Scientist: An asparagine on a target loop meets two binder helices at once. It belongs to a ParB/Sulfiredoxin domain-containing protein from Bacillaceae, and the binder is a 75-residue miniprotein.

Target: MKPEGTEKFILLDQIIVTEEFLNSKPSVDKMQQAINHVERTGYLDEPITIKRNTKILTDGYTRYLAAQKMGIDLFPIIFENKV

Starting binder: SVRDFIRRNERALVMIAANLYSLYANGEITRREMLEDAAEAVEILLRGAPPDVDKEEGRREGRAFLAREFRRLAQ

The predicted pose of the binder on its target:
Amino acid sequence: MKPEGTEKFILLDQIIVTEEFLNSKPSVDKMQQAINHVERTGYLDEPITIKRNTKILTDGYTRYLAAQKMGIDLFPIIFENKV
Amino acid sequence: SVRDFIRRNERALVMIAANLYSLYANGEITRREMLEDAAEAVEILLRGAPPDVDKEEGRREGRAFLAREFRRLAQ
């Protein structure tokens, strides 16, 4: 019961959210789609992306918010690749 | 608000420092990697700060200076 590609699970309060994301306005449709998926399945549709060492969120803020709203505290993640 | 921004970023920076130091102390990253990741984190974390946080002259320059200092120390 996890999205395809999940590398690890971490706790909600370990994820660090930037001011850029906090001030963003997530798509209402994307938010609702993520919420609906969690209601149907019990897990997120895709993992969120964080930086490996700092745990800063870099992608998936809409899913982060949806999961938080749905009471999920153990988040499926993938690590951002360094190039 | 400015007060809320400061509080959130103080907590975030403490968490980042703890994460990086733990990895360094456990031998999972080098001192150089720890400092380079800290510099990057400072730049990314504070990007998009509300305009009123930068009321005082030099706050933006101070954040850029800190990131440069972390990178200099990592050399």
């Amino acid at each position: 019961m996890k999205p395809e590609g999940t590398e690890k699970f971490i706790l909600l309060d370990q994820i660090i959210v930037t001011e850029e994301f906090l001030n963003s306005k997530p798509s209402v449709d994307k938010m609702q789609q993520a919420i609906n998926h969690v209601e149907r399945t019990g897990y997120l549709d895709e993992p969120i992306t964080i930086k490996r060492n700092t745990k800063i969120l870099t992608d998936g803020y809409t899913r982060y918010l949806a999961a938080q709203k749905m009471g999920i505290d153990l988040f499926p993640i993938i690590f951002e690749n360094k190039v | 608000s400015v007060r809320d921004f400061i509080r959130r970023n103080e907590r975030a920076l403490v968490m980042i420092a703890a994460n990086l130091y733990s990895l360094y102390a456990n031998g999972e990253i080098t001192r150089r990697e720890m400092l380079e990741d800290a510099a990057e984190a400072v730049e990314i974390l504070l990007r998009g700060a509300p305009p009123d946080v930068d009321k005082e002259e030099g706050r933006r320059e101070g954040r850029a200076f800190l990131a440069r200092e972390f990178r200099r120390l990592a050399q």

How do they fit together?

Colleague: The structures and binding effects here are all inferred by computation, not measured. That asparagine, target Asn53, touches binder Leu20 and Leu23 on the first helix and hydrogen-bonds to binder Asp37 on the second. Binder Ile16 lies against target Ile16, Thr54 and Ile56, while binder Arg8 and Glu40 form salt bridges with target Glu19 and Lys51, respectively. Each design is built on and compared with the best so far, the reference, which is initially the starting binder.

Scientist: What does Asp37→Glu do, lengthening the binder side chain that bonds to target Asn53?

Colleague: Predicted binding is reduced. Glutamate keeps the hydrogen bond, but binder Glu40 loses its packing against target Lys51. The extra methylene may shift how the second helix sits.

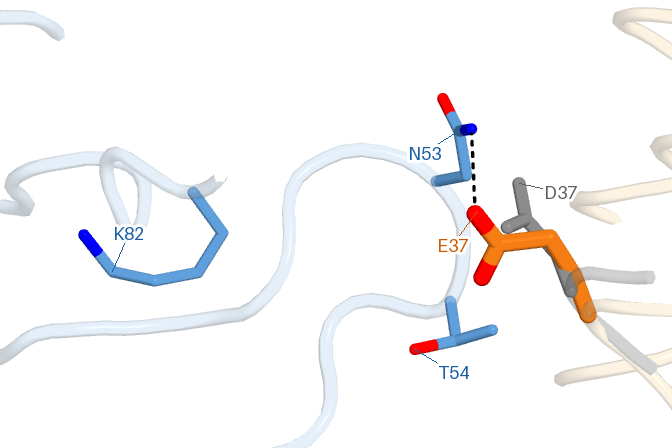
Asp37→Glu near target Asn53, Thr54 and Lys82, with the old side chain gray, the new one orange and target residues blue. Each close-up shows one of several predicted models, with close polar atoms joined by dashes; some don't hold up in repeat predictions, and the text doesn't count them.

Scientist: And Asp37→Asn + Leu45→Glu? Besides that same aspartate, this changes a second-helix leucine that grazes target residues Ile16 through Glu19.

Colleague: This is a far poorer predicted binder, with no reliable placement on the target. Removing the charge at binder position 37 could hurt, as could adding one where leucine may be partly buried. The pair doesn't separate those explanations.

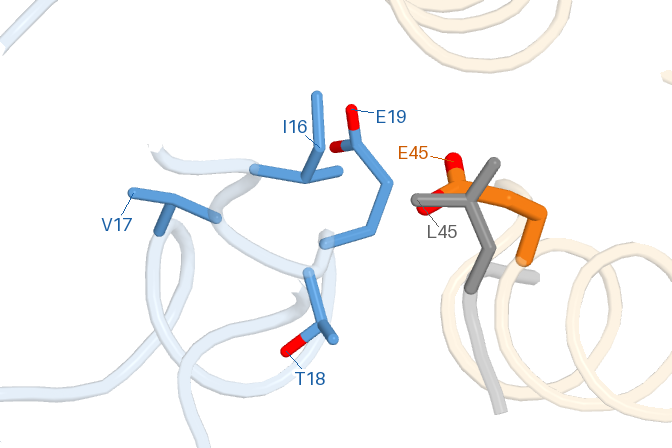
Leu45→Glu beside target Ile16, Val17, Thr18 and Glu19.

Scientist: Binder Ile44 rests against target Lys51, next to the lightly touching binder Leu45. What about Ile44→Tyr + Leu45→Asn?

Colleague: The predicted effect is strongly negative, and the binding arrangement becomes uncertain. A bulky ring and a polar amide replace two aliphatic side chains, possibly disturbing packing within the binder as well as against the target.

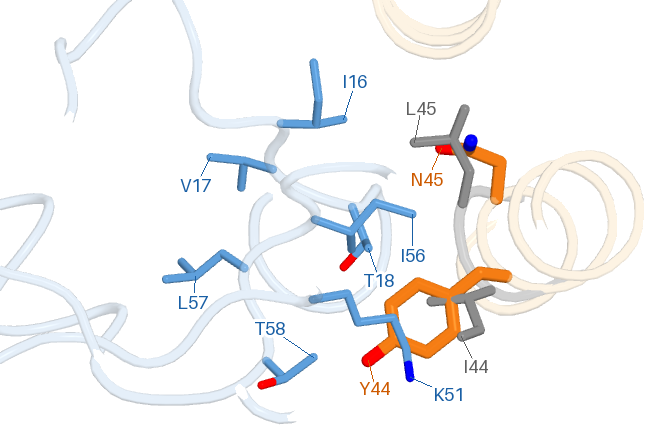
Ile44→Tyr + Leu45→Asn with surrounding target residues, including Ile16, Lys51 and Ile56.

Scientist: On the first helix, binder Asn9 hydrogen-bonds to target Glu19. How does Asn9→His fare?

Colleague: Predicted binding is essentially unchanged, so the reference keeps asparagine. Histidine trades the hydrogen bond for packing against target Glu19, and binder Arg8 adds packing there too. Binder Phe5, Arg8 and Met15 lose contact with target Glu19, Leu22 and Gln14, respectively. The gains and losses may roughly cancel.

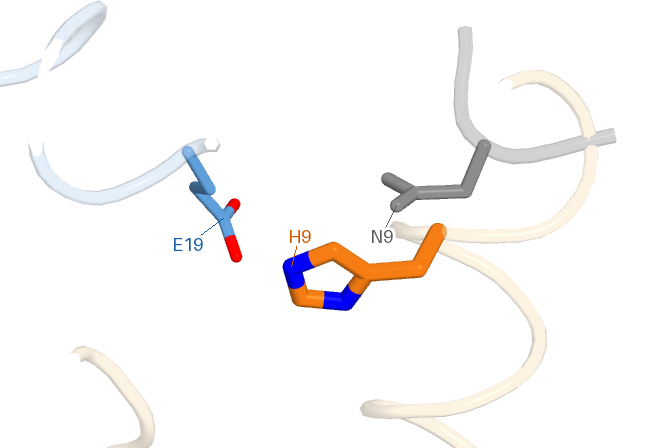
Asn9→His next to target Glu19.

Scientist: Take Ala12→Tyr + Leu20→Ser, on the same helix. The alanine just brushes target Ile16, and the leucine sits against target Asn53 and Thr54.

Colleague: That design is expected to be a much weaker binder. No dependable complex emerges. Tyrosine may crowd a tight space, while serine offers much less surface to the target loop; either could be responsible.

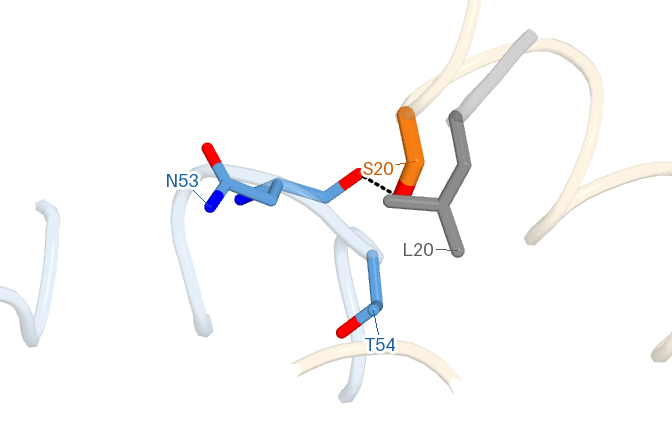
Leu20→Ser beside target Asn53 and Thr54.

Scientist: Binder Phe5, early in the first helix, leans on target Glu19. What happens with Phe5→Lys?

Colleague: The predicted effect is about neutral, and the reference stands. Lysine only skims target Glu19 and Asn23, forming no salt bridge. Binder Asn9 and Ala49 gain packing against target Glu19, and binder Ala12 against target Ile16. The aromatic ring therefore seems dispensable.

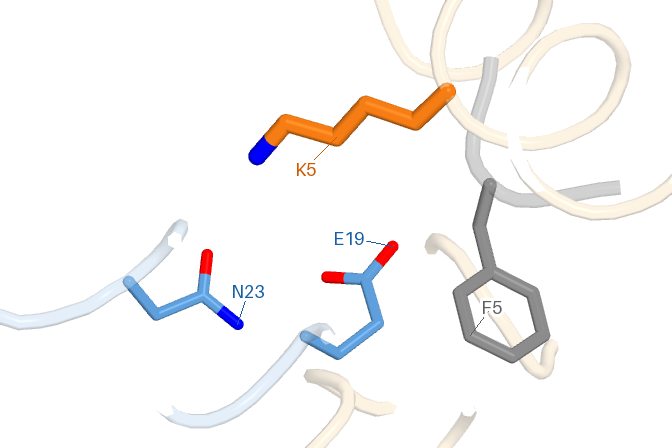
Phe5→Lys near target Glu19 and Asn23.

Scientist: What of Phe5→Tyr + Leu20→Arg, changing both the ring against target Glu19 and the leucine against target Asn53 and Thr54?

Colleague: Predicted binding is sharply reduced, and the binder's position is too uncertain to assign contacts. Since binder position 5 tolerates lysine, I suspect the long, charged arginine at the target loop, though its effect isn't isolated.

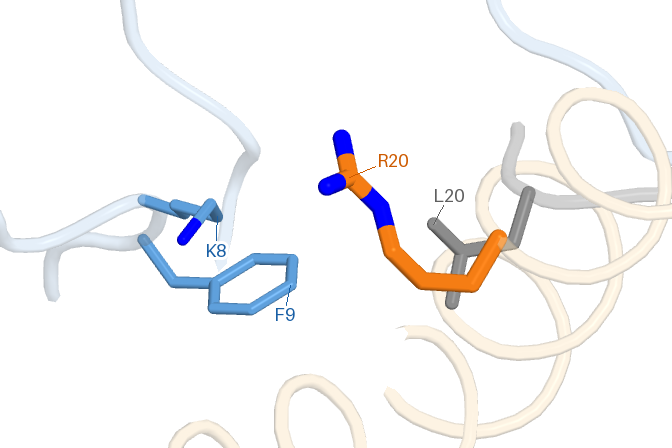
Leu20→Arg with target Lys8 and Phe9, the old binder superimposed on the new pose.

Scientist: Leu20→Phe + Asp37→Ala alters two binder neighbours of target Asn53, one packing against it and one hydrogen-bonding. What follows?

Colleague: A much poorer predicted binder, without a well-defined docking position. Alanine cannot supply the side-chain hydrogen bond, and phenylalanine, although hydrophobic, may not fit where leucine does.

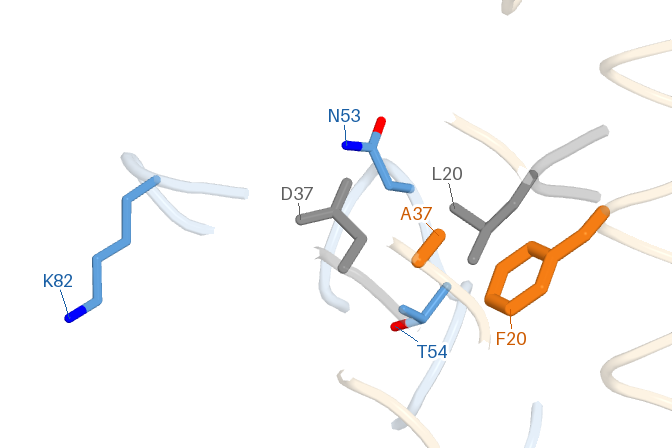
Leu20→Phe + Asp37→Ala around target Asn53, Thr54 and Lys82.

Scientist: Consider Ile16→Ala + Ala41→Glu. Binder Ile16 contacts target Ile16, Thr54 and Ile56, and binder Ala41 lightly touches the latter two from the second helix.

Colleague: The predicted effect is large and negative. The model cannot place the binder with confidence. Plausibly, the pair strips hydrophobic cover from a largely nonpolar patch while bringing in a carboxylate, which is costly to bury.

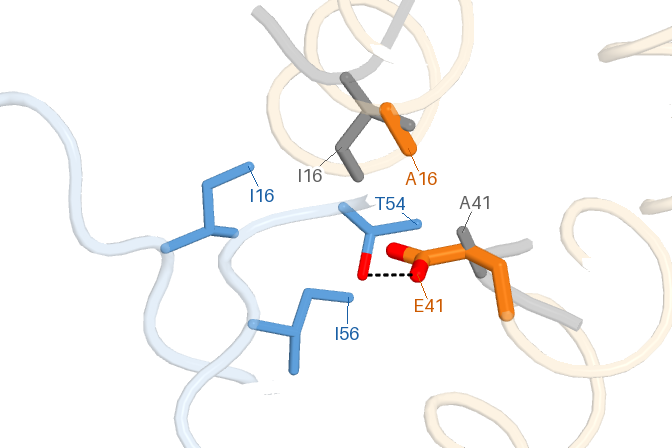
Ile16→Ala + Ala41→Glu facing target Ile16, Thr54 and Ile56.

Scientist: How about Ala12→Leu + Asn19→Gln? In the first helix, the alanine grazes target Ile16 and the asparagine lies against target Lys55.

Colleague: It is expected to be a weaker binder. Leucine makes only glancing contact with target Ile16 and Val17, as does glutamine with target Lys55. Binder Asn9 loses its hydrogen bond to target Glu19, and binder Arg8 and Met15 lose packing against target Leu22 and Gln14. The larger side chains may nudge the helix out of position.

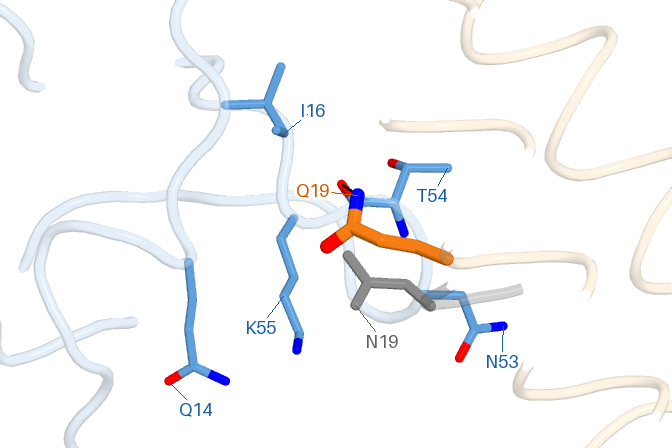
Asn19→Gln among target Gln14, Ile16, Asn53, Thr54 and Lys55.

Scientist: Binder Gly48, late in the second helix, hydrogen-bonds through its backbone to target Asn23. Binder Pro50, in the following loop, brushes target Glu19 and Asn23. What does Gly48→Lys + Pro50→Thr give?

Colleague: Predicted binding is greatly reduced, leaving no trustworthy contacts to inspect. Glycine permits unusual backbone angles and proline restricts them, so replacing both may reshape the turn out of the helix.

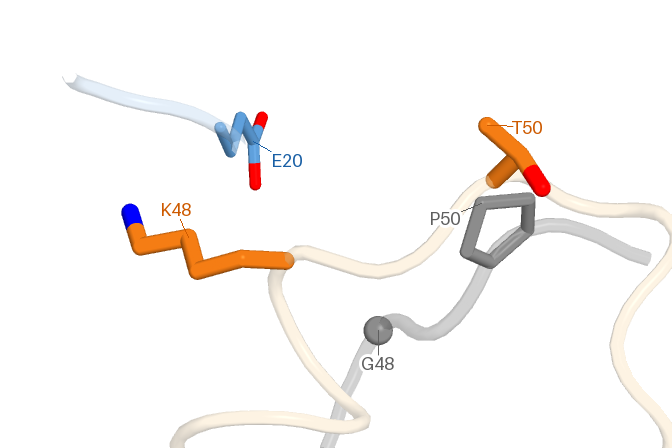
Gly48→Lys + Pro50→Thr with target Glu20, the old binder overlaid on the new pose.

Scientist: And Ala12→Tyr + Ile16→His? The binder's alanine scarcely reaches target Ile16, while its isoleucine covers that residue and target Thr54 and Ile56.

Colleague: This is a far poorer predicted binder, and its orientation is unresolved. Polar histidine may suit the target's isoleucines badly. But both designs containing binder Tyr12 fare poorly, so crowding by that ring is also plausible.

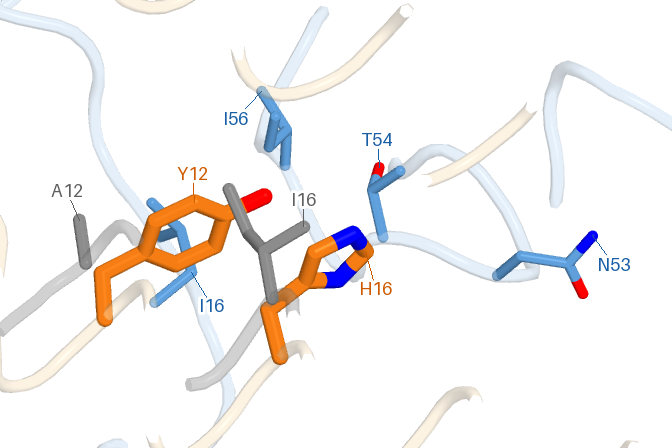
Ala12→Tyr + Ile16→His near target Ile16, Asn53, Thr54 and Ile56.

Scientist: What does Ala41→Leu do alone, where the binder's alanine only just meets target Thr54 and Ile56?

Colleague: Its predicted effect is strongly negative, with no convincing bound arrangement. Leucine is nonpolar too, which points to size as the problem, and size could also matter for the earlier glutamate here. A light contact need not mean spare room.

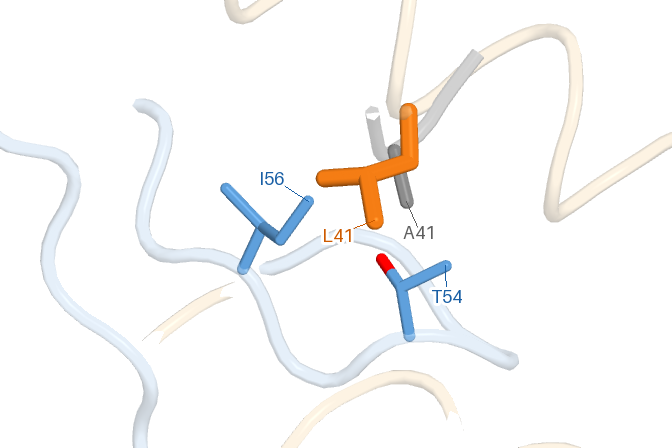
Ala41→Leu beside target Thr54 and Ile56.

Scientist: And Leu20→Gln alone, at the binder's contact with target Asn53 and Thr54?

Colleague: Predicted binding is reduced. Glutamine still touches both, but binder Ile16 loses packing against target Thr54, and binder Phe5 and Arg8 against target Glu19 and Leu22. Leucine's shape and nonpolar surface probably seat the helix better, consistent with the paired designs carrying serine, arginine or phenylalanine here.

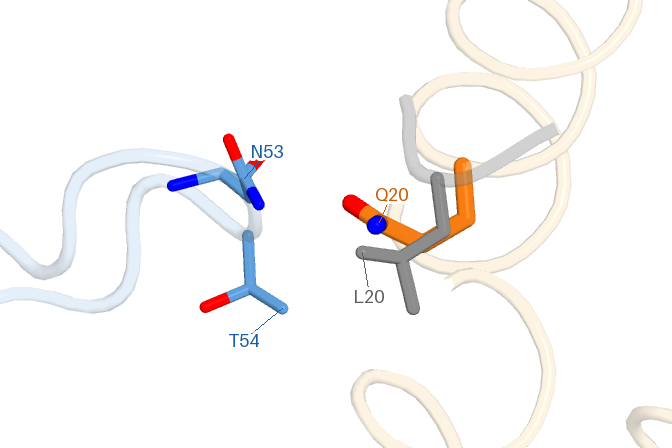
Leu20→Gln against target Asn53 and Thr54.

Scientist: One helical turn along, binder Leu23 also rests on target Asn53. What comes of Leu23→Ser?

Colleague: Predicted binding is greatly improved, and this design becomes the reference. Serine makes only faint contact with target Asn53. Binder Asn9 gains packing against target Glu19, while the same three contacts lost with Leu20→Gln disappear, so the contacts don't explain the gain. Perhaps a small polar side chain accommodates the target's amide more easily.

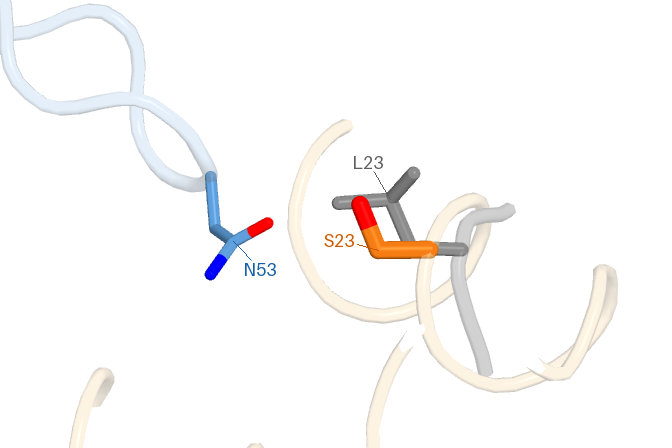
Leu23→Ser next to target Asn53.

Scientist: With binder Ser23 in place, what about Val14→Lys + Asp37→Glu? The first-helix valine has no persistent target contact, and the aspartate hydrogen-bonds to target Asn53.

Colleague: This is a better predicted binder, and both substitutions join the reference. Glutamate keeps the hydrogen bond and now also packs against target Asn53, as does binder Ser23. Lysine makes no lasting target contact. Asp37→Glu alone is unfavourable in the starting binder, so serine may make room for it, or lysine may help through charge or its greater helix propensity. Neither substitution can take sole credit.

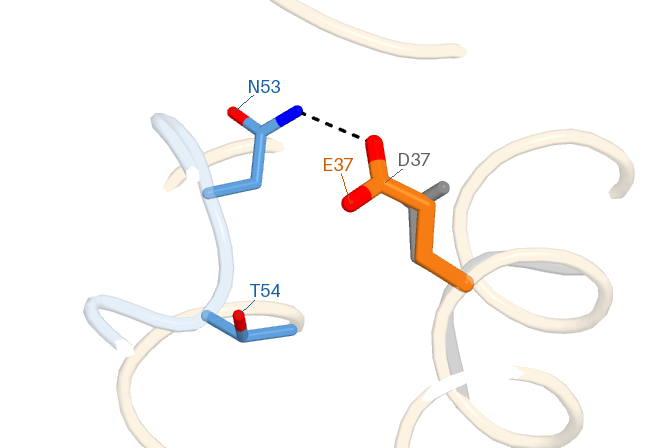
Asp37→Glu beside target Asn53 and Thr54.

Scientist: Which design is best overall?

Colleague: The one carrying Val14→Lys + Leu23→Ser + Asp37→Glu, which is expected to be a much stronger binder than the start.

Its sequence: SVRDFIRRNERALKMIAANLYSSYANGEITRREMLEEAAEAVEILLRGAPPDVDKEEGRREGRAFLAREFRRLAQ

In its confidently modelled interface, binder Ser23 and Glu37 both hydrogen-bond to target Asn53, with binder Leu20 and Ile29 packed around it. Binder Asn19 hydrogen-bonds to the backbone of target Thr54.

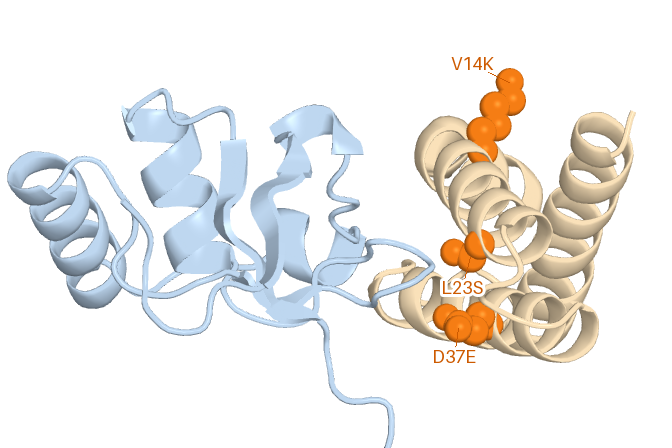
The whole final complex, target pale blue and binder pale orange, with Val14→Lys + Leu23→Ser + Asp37→Glu as orange spheres.

Scientist: So what does this target want from a binder?

Colleague: The predictions favor surrounding target Asn53 with a small polar serine at binder position 23, leucine at 20 and a hydrogen-bonding carboxylate at 37, where glutamate is favored only in the design that also has Ser23 and Lys14. Nearby, nonpolar binder Met15 covers target Gln14 and Ile16, binder Ile16 meets target Ile56, and the amide of binder Asn19 holds the loop's backbone. Binder Arg8 and Asn9 offer a positive charge and a hydrogen bond to target Glu19, while binder Glu40 pairs with target Lys51.

Binder positions 5 and 9 tolerate some change. The predictions argue against bulk at binder position 41 and glutamine at 20. Less certainly, because those substitutions come in pairs, they also discourage enlarging binder Ala12, replacing the aliphatic side chains at 16, 44 and 45, or giving up the glycine and proline at the end of the second helix.